The starting design is a 93-residue minibinder that lays its second and third helices against a largely helical face of an rRNA N-glycosidase from Eragrostis curvula.

Target sequence: MATEKKGYNVLDGRGPRAHISRKSMLAEVVKAVNGSEPVLNFYDSKGSFVQMQGYFFAPRPGGGTVSLDAVGLLCETWEEAEESVCYNLIRAAQRQLGVVVDDMNLGVAWGERREKERSAAIARAFRDGWDKTLGHLESVQKACDEMWVDAVREEPMPGVTTSIVGLAEWAEWCVWDGLAAKDDLEKSVG

Starting binder: NEEIIKEIEELLDLDDEIMEKVKEYVKSGGSKEILKEILEDLRELLKRTKDLMKEAKDNPDIEIKSEVLDLVLVILKGAKIIERTIDEVEKNN

Predicted starting complex, target first:
């Protein structure tokens, strides 16, 4: 299945498309450093999003062997996840082995922009979960206040249609969303 | 951050005290006096937890904010137990 990179604005995007995969670029990098065949596999998922990890080994210039490892971005498709982890493996080879990749510039700015956008989206999801939790906690507080007033005045509260249990379960759901977004943020920035 | 952590610990202690009063409420067969104490303490717990969330919202330390959310889970679980217990005791009266 061919992956189309949305938001990629070269010229006006209307012409025929040519795509050189990061996996193909990684293969050339591995060849240049006499590295082992890269292993790419599942790392994690969240909902419909998937994340890959990968590694390969290469001889170090001064002797010995180095492990080059990477975790890609959380992506909507396996194809995007594969592109992301391959990009990160290429970057690791550049940093640790000094590989010069003449063709990397076609996709470098795109990969960095997507990583920044995903980190920002995760931070927004965490903040949204926090704000929703606070709002629901205020609703639980109000229900508790009503029960307290009834108990103090010895009046029944038979007509309360919103229950603390129901309100608390909504609040708990929002807390779990916030904690999950935090976990994703730590993996992405990290 | 020491202030936020201290408040978390105090609120967890208050939650524990409330749960002990819930046990007393059940043993008493639904004492209205104990019920008033439980609800007063729960009101304070929820208010202080809400205030803590407002205080911690802009804290740059995400681990501190996670600890506040963990506290909120404990408090919400306790609040559910309290309502279920009150309903069960009143149903049997």
């Amino acid at each position: 299945m061919a992956t189309e990179k949305k938001g990629y604005n070269v010229l006006d995007g209307r012409g025929p498309r040519a795509h050189i995969s990061r996996k193909s670029m990684l293969a050339e990098v591995v060849k240049a450093v006499n590295g082992s065949e890269p292993v790419l596999n599942f790392y994690d998922s969240k909902g419909s999003f998937v994340q890959m990890q990968g590694y390969f080994f290469a001889p170090r210039p001064g002797g010995g062997t180095v492990s080059l490892d990477a975790v890609g971005l959380l992506c909507e498709t396996w194809e995007e996840a594969e592109e992301s982890v391959c990009y990160n493996l290429i970057r690791a080879a550049q940093r640790q082995l000094g590989v010069v990749v003449d063709d990397m510039n076609l996709g470098v700015a795109w990969g960095e922009r997507r990583e920044k956008e995903r980190s920002a989206a995760i931070a927004r999801a965490f903040r949204d979960g926090w704000d929703k939790t606070l709002g629901h906690l205020e609703s639980v507080q109000k229900a508790c206040d009503e029960m307290w007033v009834d108990a103090v005045r010895e009046e029944p509260m038979p007509g309360v249609t919103t229950s603390i249990v129901g309100l608390a379960e909504w609040a708990e759901w929002c807390v779990w969303d916030g904690l999950a977004a935090k976990d994703d943020l730590e993996k992405s920035v990290g | 951050n020491e202030e936020i952590i201290k408040e978390i610990e105090e609120l967890l202690d208050l939650d524990d005290e409330i749960m002990e009063k819930v046990k007393e409420y059940v043993k008493s067969g639904g004492s209205k006096e104990i019920l008033k104490e439980i609800l007063e303490d729960l009101r304070e717990l929820l208010k202080r937890t809400k205030d803590l969330m407002k205080e911690a919202k802009d804290n740059p330390d995400i681990e501190i904010k996670s600890e506040v959310l963990d506290l909120v889970l404990v408090i919400l679980k306790g609040a559910k137990i309290i309502e279920r217990t009150i309903d069960e005791v009143e149903k049997n009266n």

Residues numbered above 100 are the target's; all others named here are the binder's. Helix 2 runs from Lys36, beside target Glu154, past Leu39 and Leu46 to Met53 on target Trp130. Helix 3 returns through Leu69, Leu73 and Leu76 to Glu83, beside target Ile164 and Val165. All structures and binding calls come from computation, not measurement.

Step 1. Note re p.Glu40Lys/p.Lys57Gly/p.Ser66Ala/p.Asp70Glu: improves predicted affinity for the target. Lys57 lay on target Trp130 and formed a salt bridge with Asp131; Gly57 instead makes a backbone hydrogen bond to Arg127. Lys40 eases away from Trp148, Ala66 keeps serine's contact with Lys182, and position 70 still only grazes Leu179. These contacts do not readily explain the gain, and no edit is isolated. All four carry forward into the incumbent, the best design so far.

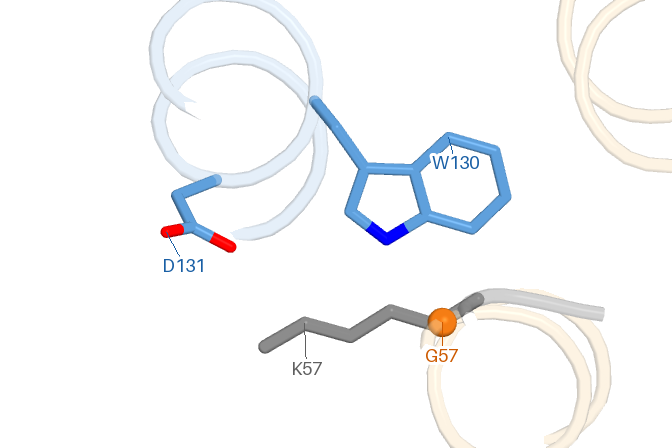
p.Lys57Gly, with the old residue in gray, the new in orange, and target Trp130 and Asp131 in blue. The close-ups each come from a single predicted structure, whose polar contacts are dashed; some don't hold up in repeat predictions, and the text doesn't count them.

Step 2. p.Val68Leu/p.Leu73Ser against the target: no predicted effect. Leu68 rests on Trp130 as valine did. The small, polar Ser73 gives up most of leucine's packing against Glu172, Val175 and Trp176, which suggests that this packing contributes little. The incumbent stays.

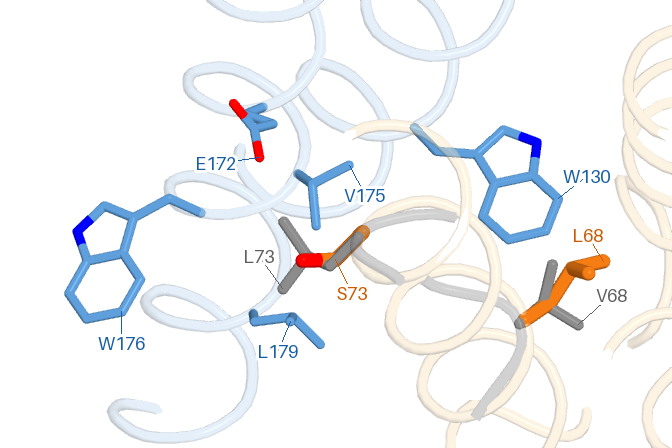
p.Leu73Ser and p.Val68Leu with target Trp130, Glu172, Val175 and Trp176.

Step 3. The modelled interaction between the target and the p.Leu39Phe/p.Ala56Ile variant is essentially unaffected. Both larger helix 2 side chains keep their old partners, Met147 and Trp148 for position 39 and Trp130 for position 56. Extra hydrophobic bulk seems tolerated but unrewarded, and neither edit is kept.

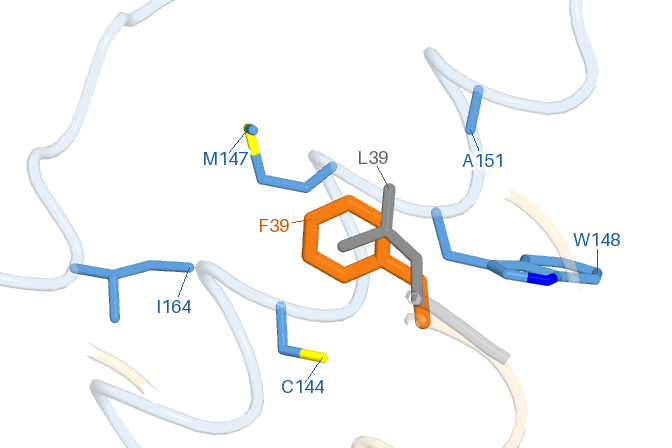
p.Leu39Phe beside target Met147 and Trp148.

Step 4. Here is the call for p.Lys65Arg/p.Val68Ile: predicted binding is flat. Arg65 lies against Phe126 and Trp130 as lysine did, and Ile68 stays on Trp130, though Ala56 loses touch with that ring. Both swaps preserve the chemistry facing these aromatics, probably why little changes. The incumbent stands.

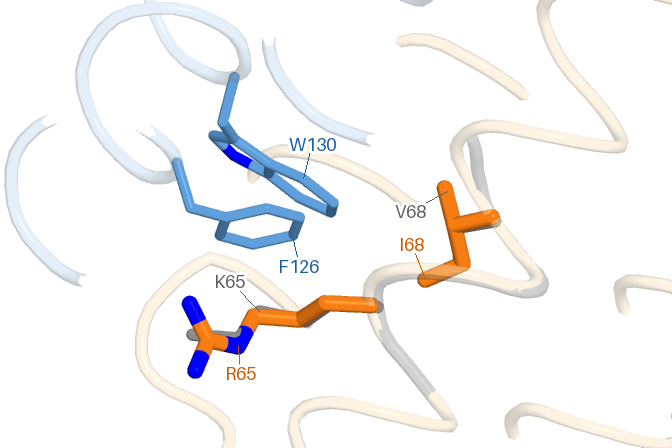
p.Lys65Arg and p.Val68Ile with target Phe126 and Trp130.

Step 5. With p.Lys36Glu/p.Arg43Gly/p.Leu46Met/p.Lys65Val in place, binding is predicted to be weaker than for the incumbent. Gly43 loses arginine's salt bridge to Asp145 and its contact with Trp148, and glycine may also loosen helix 2. Glu36 shifts from Ala151 to Trp148 and Val152, while Met46 and Val65 retain their partners. Position 43 is a plausible but unproven cause, and the set is dropped.

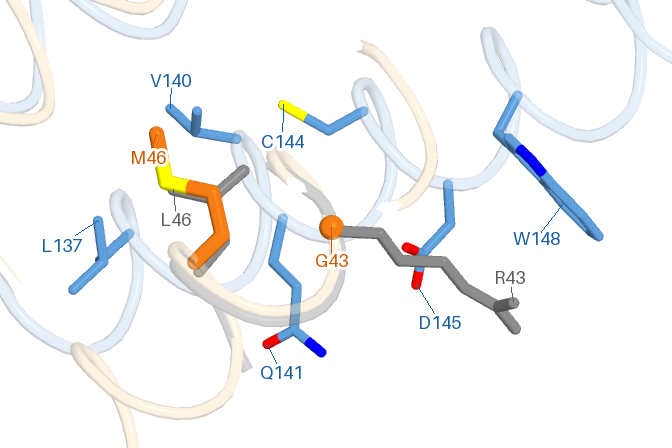
p.Leu46Met and p.Arg43Gly with target Val140, Cys144, Asp145 and Trp148.

Step 6. Note re p.Thr49Gln/p.Leu73Phe: leaves predicted affinity about as is. Gln49 keeps threonine's place on Leu137. Phe73 holds Glu172 and Val175 but loses Trp176, again suggesting some latitude at position 73. Neither edit carries forward.

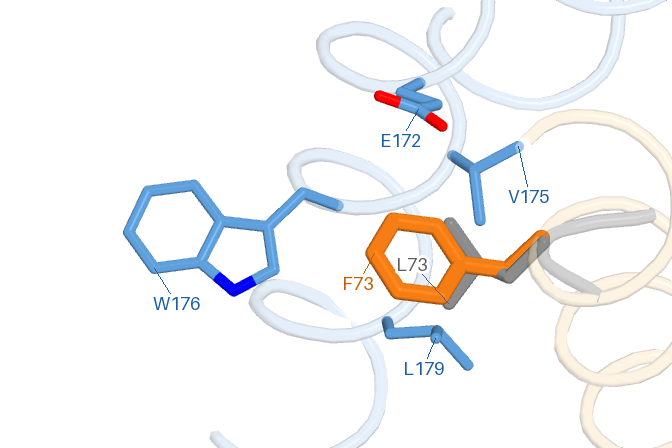
p.Leu73Phe near target Glu172, Val175, Trp176 and Leu179.

Step 7. p.Leu39Met/p.Leu76Phe against the target: unfavorable in the prediction. Met39 adds Cys144 to its partners, and Phe76 reaches beyond Ala168, Ala171 and Glu172 to Leu137 and Val140. Elsewhere, Lys36 leaves Ala151 and Val72 leaves Val175. A rigid ring in the middle of the interface may shift the helices, although its effect cannot be separated from that of Met39. The incumbent holds.

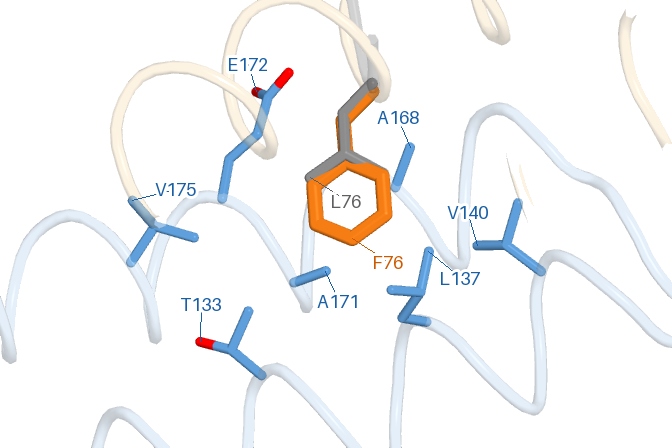
p.Leu76Phe among target Leu137, Val140, Ala168, Ala171 and Glu172.

Step 8. The computed interaction between the target and the p.Lys40Asn/p.Met53Leu/p.Leu69Val/p.Leu76Met variant suffers. The shorter Val69 no longer reaches Phe126. Leu53 keeps methionine's neighbours, Trp130, Thr133 and Leu134, and adds a backbone hydrogen bond to Trp130. Met76 gains Val140, and Asn40 remains peripheral. A poorer fit around the target's aromatic rings is one possible reading. The set is discarded.

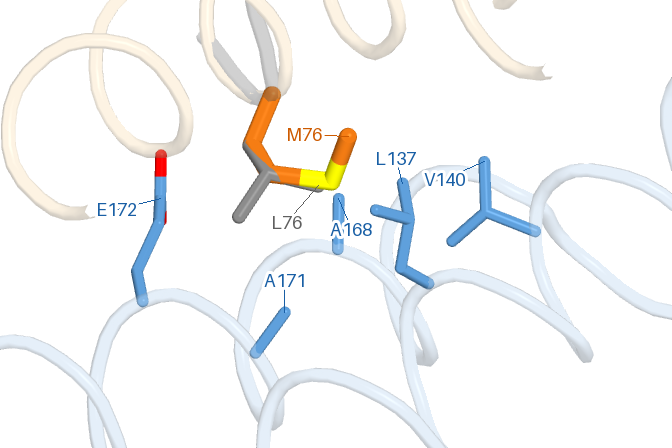
p.Leu76Met with target Val140, Ala168, Ala171 and Glu172.

Step 9. Here is the call for p.Arg43Glu/p.Glu83Met: predicted binding is up. Glu83 hydrogen-bonded to Ser163 and the backbone of Ile164 and Val165; Met83 instead nestles among Met147, Thr161, Ile164 and Val165. That largely nonpolar patch plausibly suits methionine better than a carboxylate, which must shed water to fit. Glu43 trades arginine's salt bridge with Asp145 for a hydrogen bond to Gln141, despite the like charge now beside it. Both edits enter the new incumbent.

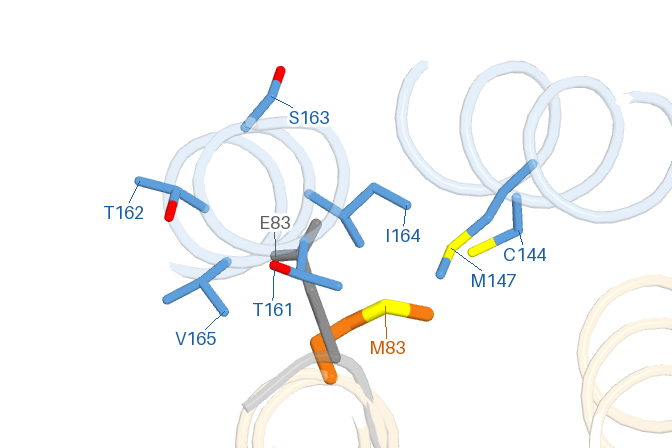
p.Glu83Met among target Met147, Thr161, Ser163, Ile164 and Val165.

Step 10. With p.Leu39Lys/p.Leu42Ile/p.Met53Leu/p.Gly57Lys in place, expected binding is far weaker than for the incumbent. The variant cannot be placed reliably on the target, so its contacts are unknown. In the incumbent, Leu39 covers Met147 and Trp148, Leu42 meets Cys144, Met53 lies on Trp130 and Gly57 only skims it. A charge at the hydrophobic position 39 is a reasonable suspect, perhaps compounded by Leu53. Nothing is kept.

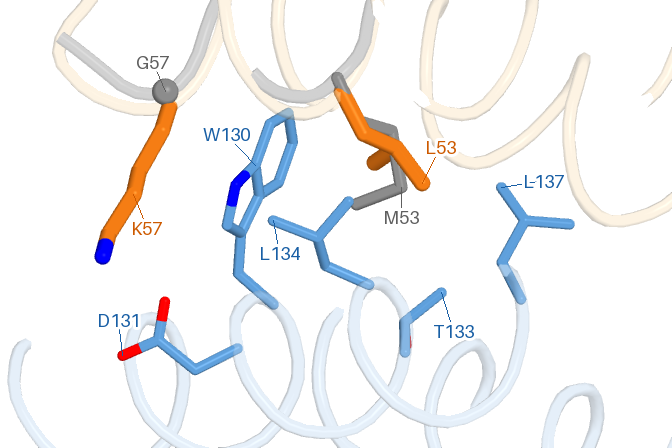
p.Met53Leu and p.Gly57Lys, overlaid on the incumbent's pose, with target Trp130, Asp131, Thr133 and Leu134.

Step 11. Note re p.Lys32His/p.Leu39Ile/p.Leu69Met/p.Leu73Trp: weakens predicted affinity. His32 reaches Ala151 and Glu154, where lysine had no lasting contact, but Lys36 loses its salt bridge to Glu154. Ile39 keeps leucine's partners, Trp73 lets go of Val175, and Met69 gains Thr133 and Val175 while leaving Phe126 and Gly178. Losing Phe126 echoes step 8, though any of the edits could contribute. The incumbent remains.

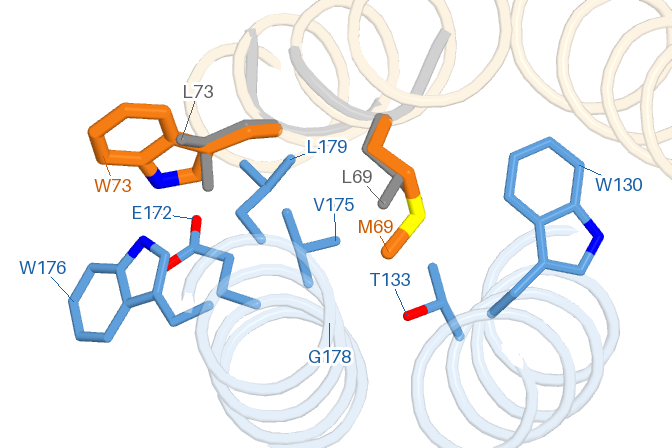
p.Leu69Met and p.Leu73Trp with target Trp130, Thr133, Val175, Trp176 and Leu179.

Step 12. p.Leu39Lys/p.Glu43Lys against the target: computed to be unfavorable. Lys39 retains Trp148 but loses Met147, and nearby Lys36 comes off Ala151 and Val152. Lys43 forfeits the hydrogen bond to Gln141 and hardly reaches Asp145, so the opposite charges yield no salt bridge. This end of helix 2 appears less well seated, and the pair is dropped.

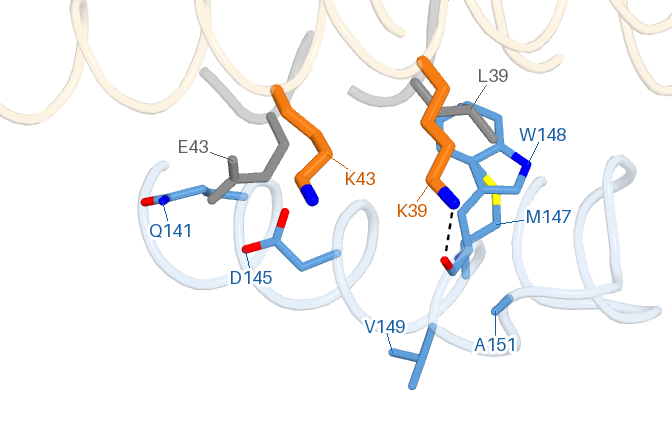
p.Leu39Lys and p.Glu43Lys with target Gln141, Asp145, Met147 and Trp148.

Step 13. The predicted interaction between the target and the p.Lys54Leu/p.Leu73His/p.Met83Leu/p.Ile86Met variant suffers. Leu54 stays on Leu134 and Leu83 keeps all of methionine's neighbours, while His73 loses Val175 and Met86 loses Thr161. Lys50 also gives up a hydrogen bond to Gln141. Side-chain shape at 83 and 86 may matter, but the contacts single out no cause. The incumbent is unchanged.

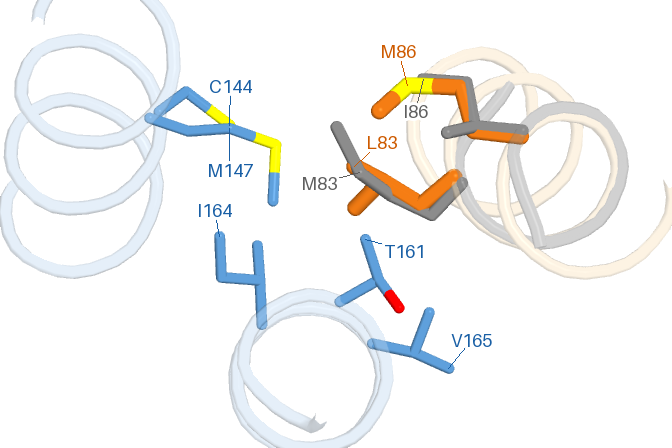
p.Met83Leu and p.Ile86Met with target Met147, Thr161, Ile164 and Val165.

Step 14. Here is the call for p.Met53Glu/p.Glu63Ala: predicted binding is sharply down. Glu53 occupies methionine's site against Trp130, Thr133 and Leu134, where burying a charge is probably costly. Ala63 loses the salt bridge to Lys182, though it also removes a like charge near Glu186. Either edit or both may be responsible, and neither is kept.

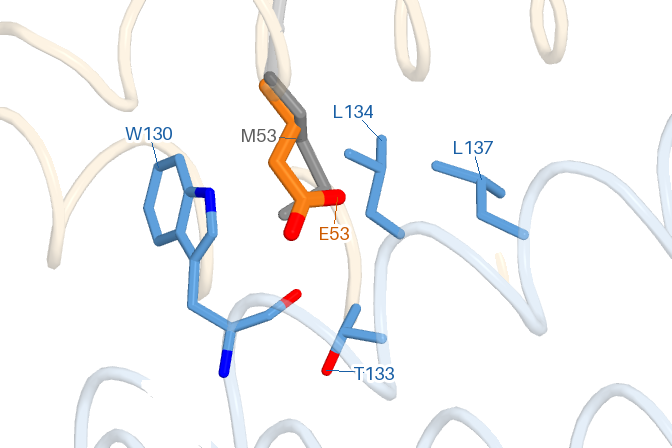
p.Met53Glu against target Trp130, Thr133, Leu134 and Leu137.

Step 15. With p.Glu43Arg/p.Leu46Ile in place, modelled binding is about the same as for the incumbent. Arg43 gives up Gln141 and recovers Trp148 and the salt bridge to Asp145, while Ile46 exchanges Val140 for Leu137. Because arginine returns at no evident cost, Met83 looks the likelier source of the gain in step 9, although Ile46 clouds the comparison. The incumbent stays.

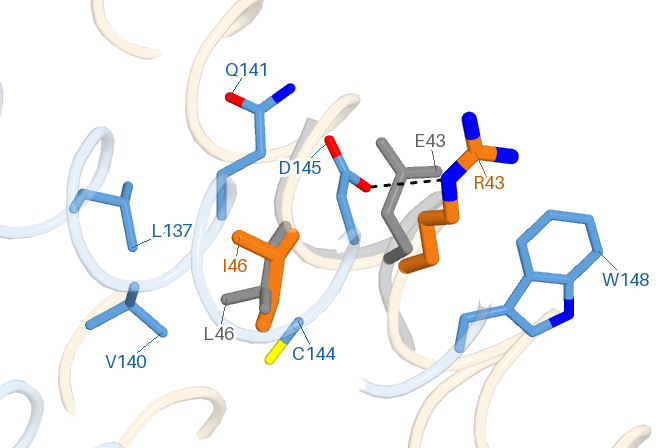
p.Leu46Ile and p.Glu43Arg with target Leu137, Val140, Gln141, Asp145 and Trp148.

Step 16. Note re p.Glu70Met/p.Leu76Met: leaves expected affinity much as it is. Met70 settles on Leu179, which glutamate only brushed, and Met76 again adds Val140. A flexible chain may fit position 76 more easily than phenylalanine, and the loss in step 8 now seems more attributable to its other edits. This pair is not adopted.

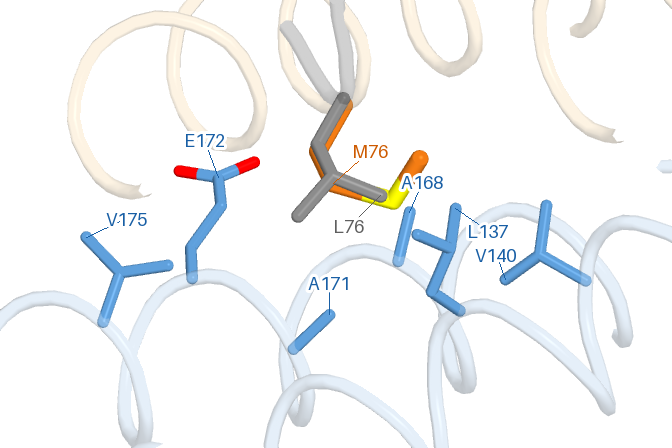
p.Leu76Met near target Val140, Ala168, Ala171, Glu172 and Val175.

Step 17. p.Ala56Phe/p.Leu73Phe against the target: no appreciable effect is predicted. Phe56 touches Trp130 as alanine did, and Phe73 again keeps Glu172 and Val175 without Trp176. Neither ring finds a new partner, consistent with the level result, and the incumbent is retained.

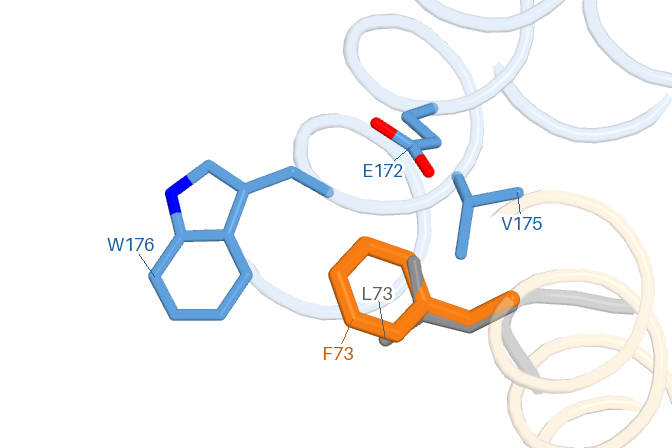
p.Leu73Phe beside target Glu172, Val175 and Trp176.

The best design overall is the one from step 9, carrying p.Glu40Lys/p.Arg43Glu/p.Lys57Gly/p.Ser66Ala/p.Asp70Glu/p.Glu83Met. It is predicted to bind far better than the starting design, and its interface is modelled with confidence.

Final binder: NEEIIKEIEELLDLDDEIMEKVKEYVKSGGSKEILKEILKDLEELLKRTKDLMKEAGDNPDIEIKAEVLELVLVILKGAKIIMRTIDEVEKNN

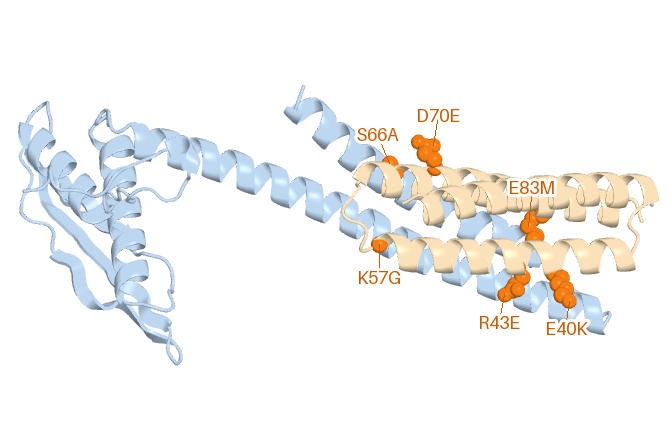
The final complex, with the target in pale blue, the binder in pale orange, and side chains that differ from the start as orange spheres.

Against this target, the predictions favor a long hydrophobic stripe across two helices. At one end, binder Met53 and Leu69 cover target Trp130, with Leu69 also reaching Phe126. In the middle, Leu46 and Leu76 supply medium-sized aliphatic chains. At the other end, a nonpolar residue at 39 meets target Met147 and Trp148, while Met83, flanked by Ile86, fills the patch around Ile164 and Val165. Salt bridges line the edge, from binder Lys36, Glu63, Lys80 and Arg84 to target Glu154, Lys182, Glu172 and Glu169, respectively. Position 43 appears to accept glutamate or arginine, each finding a polar partner.

Since edits always come in groups, the cautions are inferences. The predictions disfavor variants with a charge at 39 or 53, leucine at 53, glycine or lysine at 43, phenylalanine at 76, or a residue at 69 that abandons Phe126. Added bulk at 56, 68, 70 or 73 brings no predicted benefit, so matching the chemistry and shape of the buried sites seems to matter more than touching more of the target.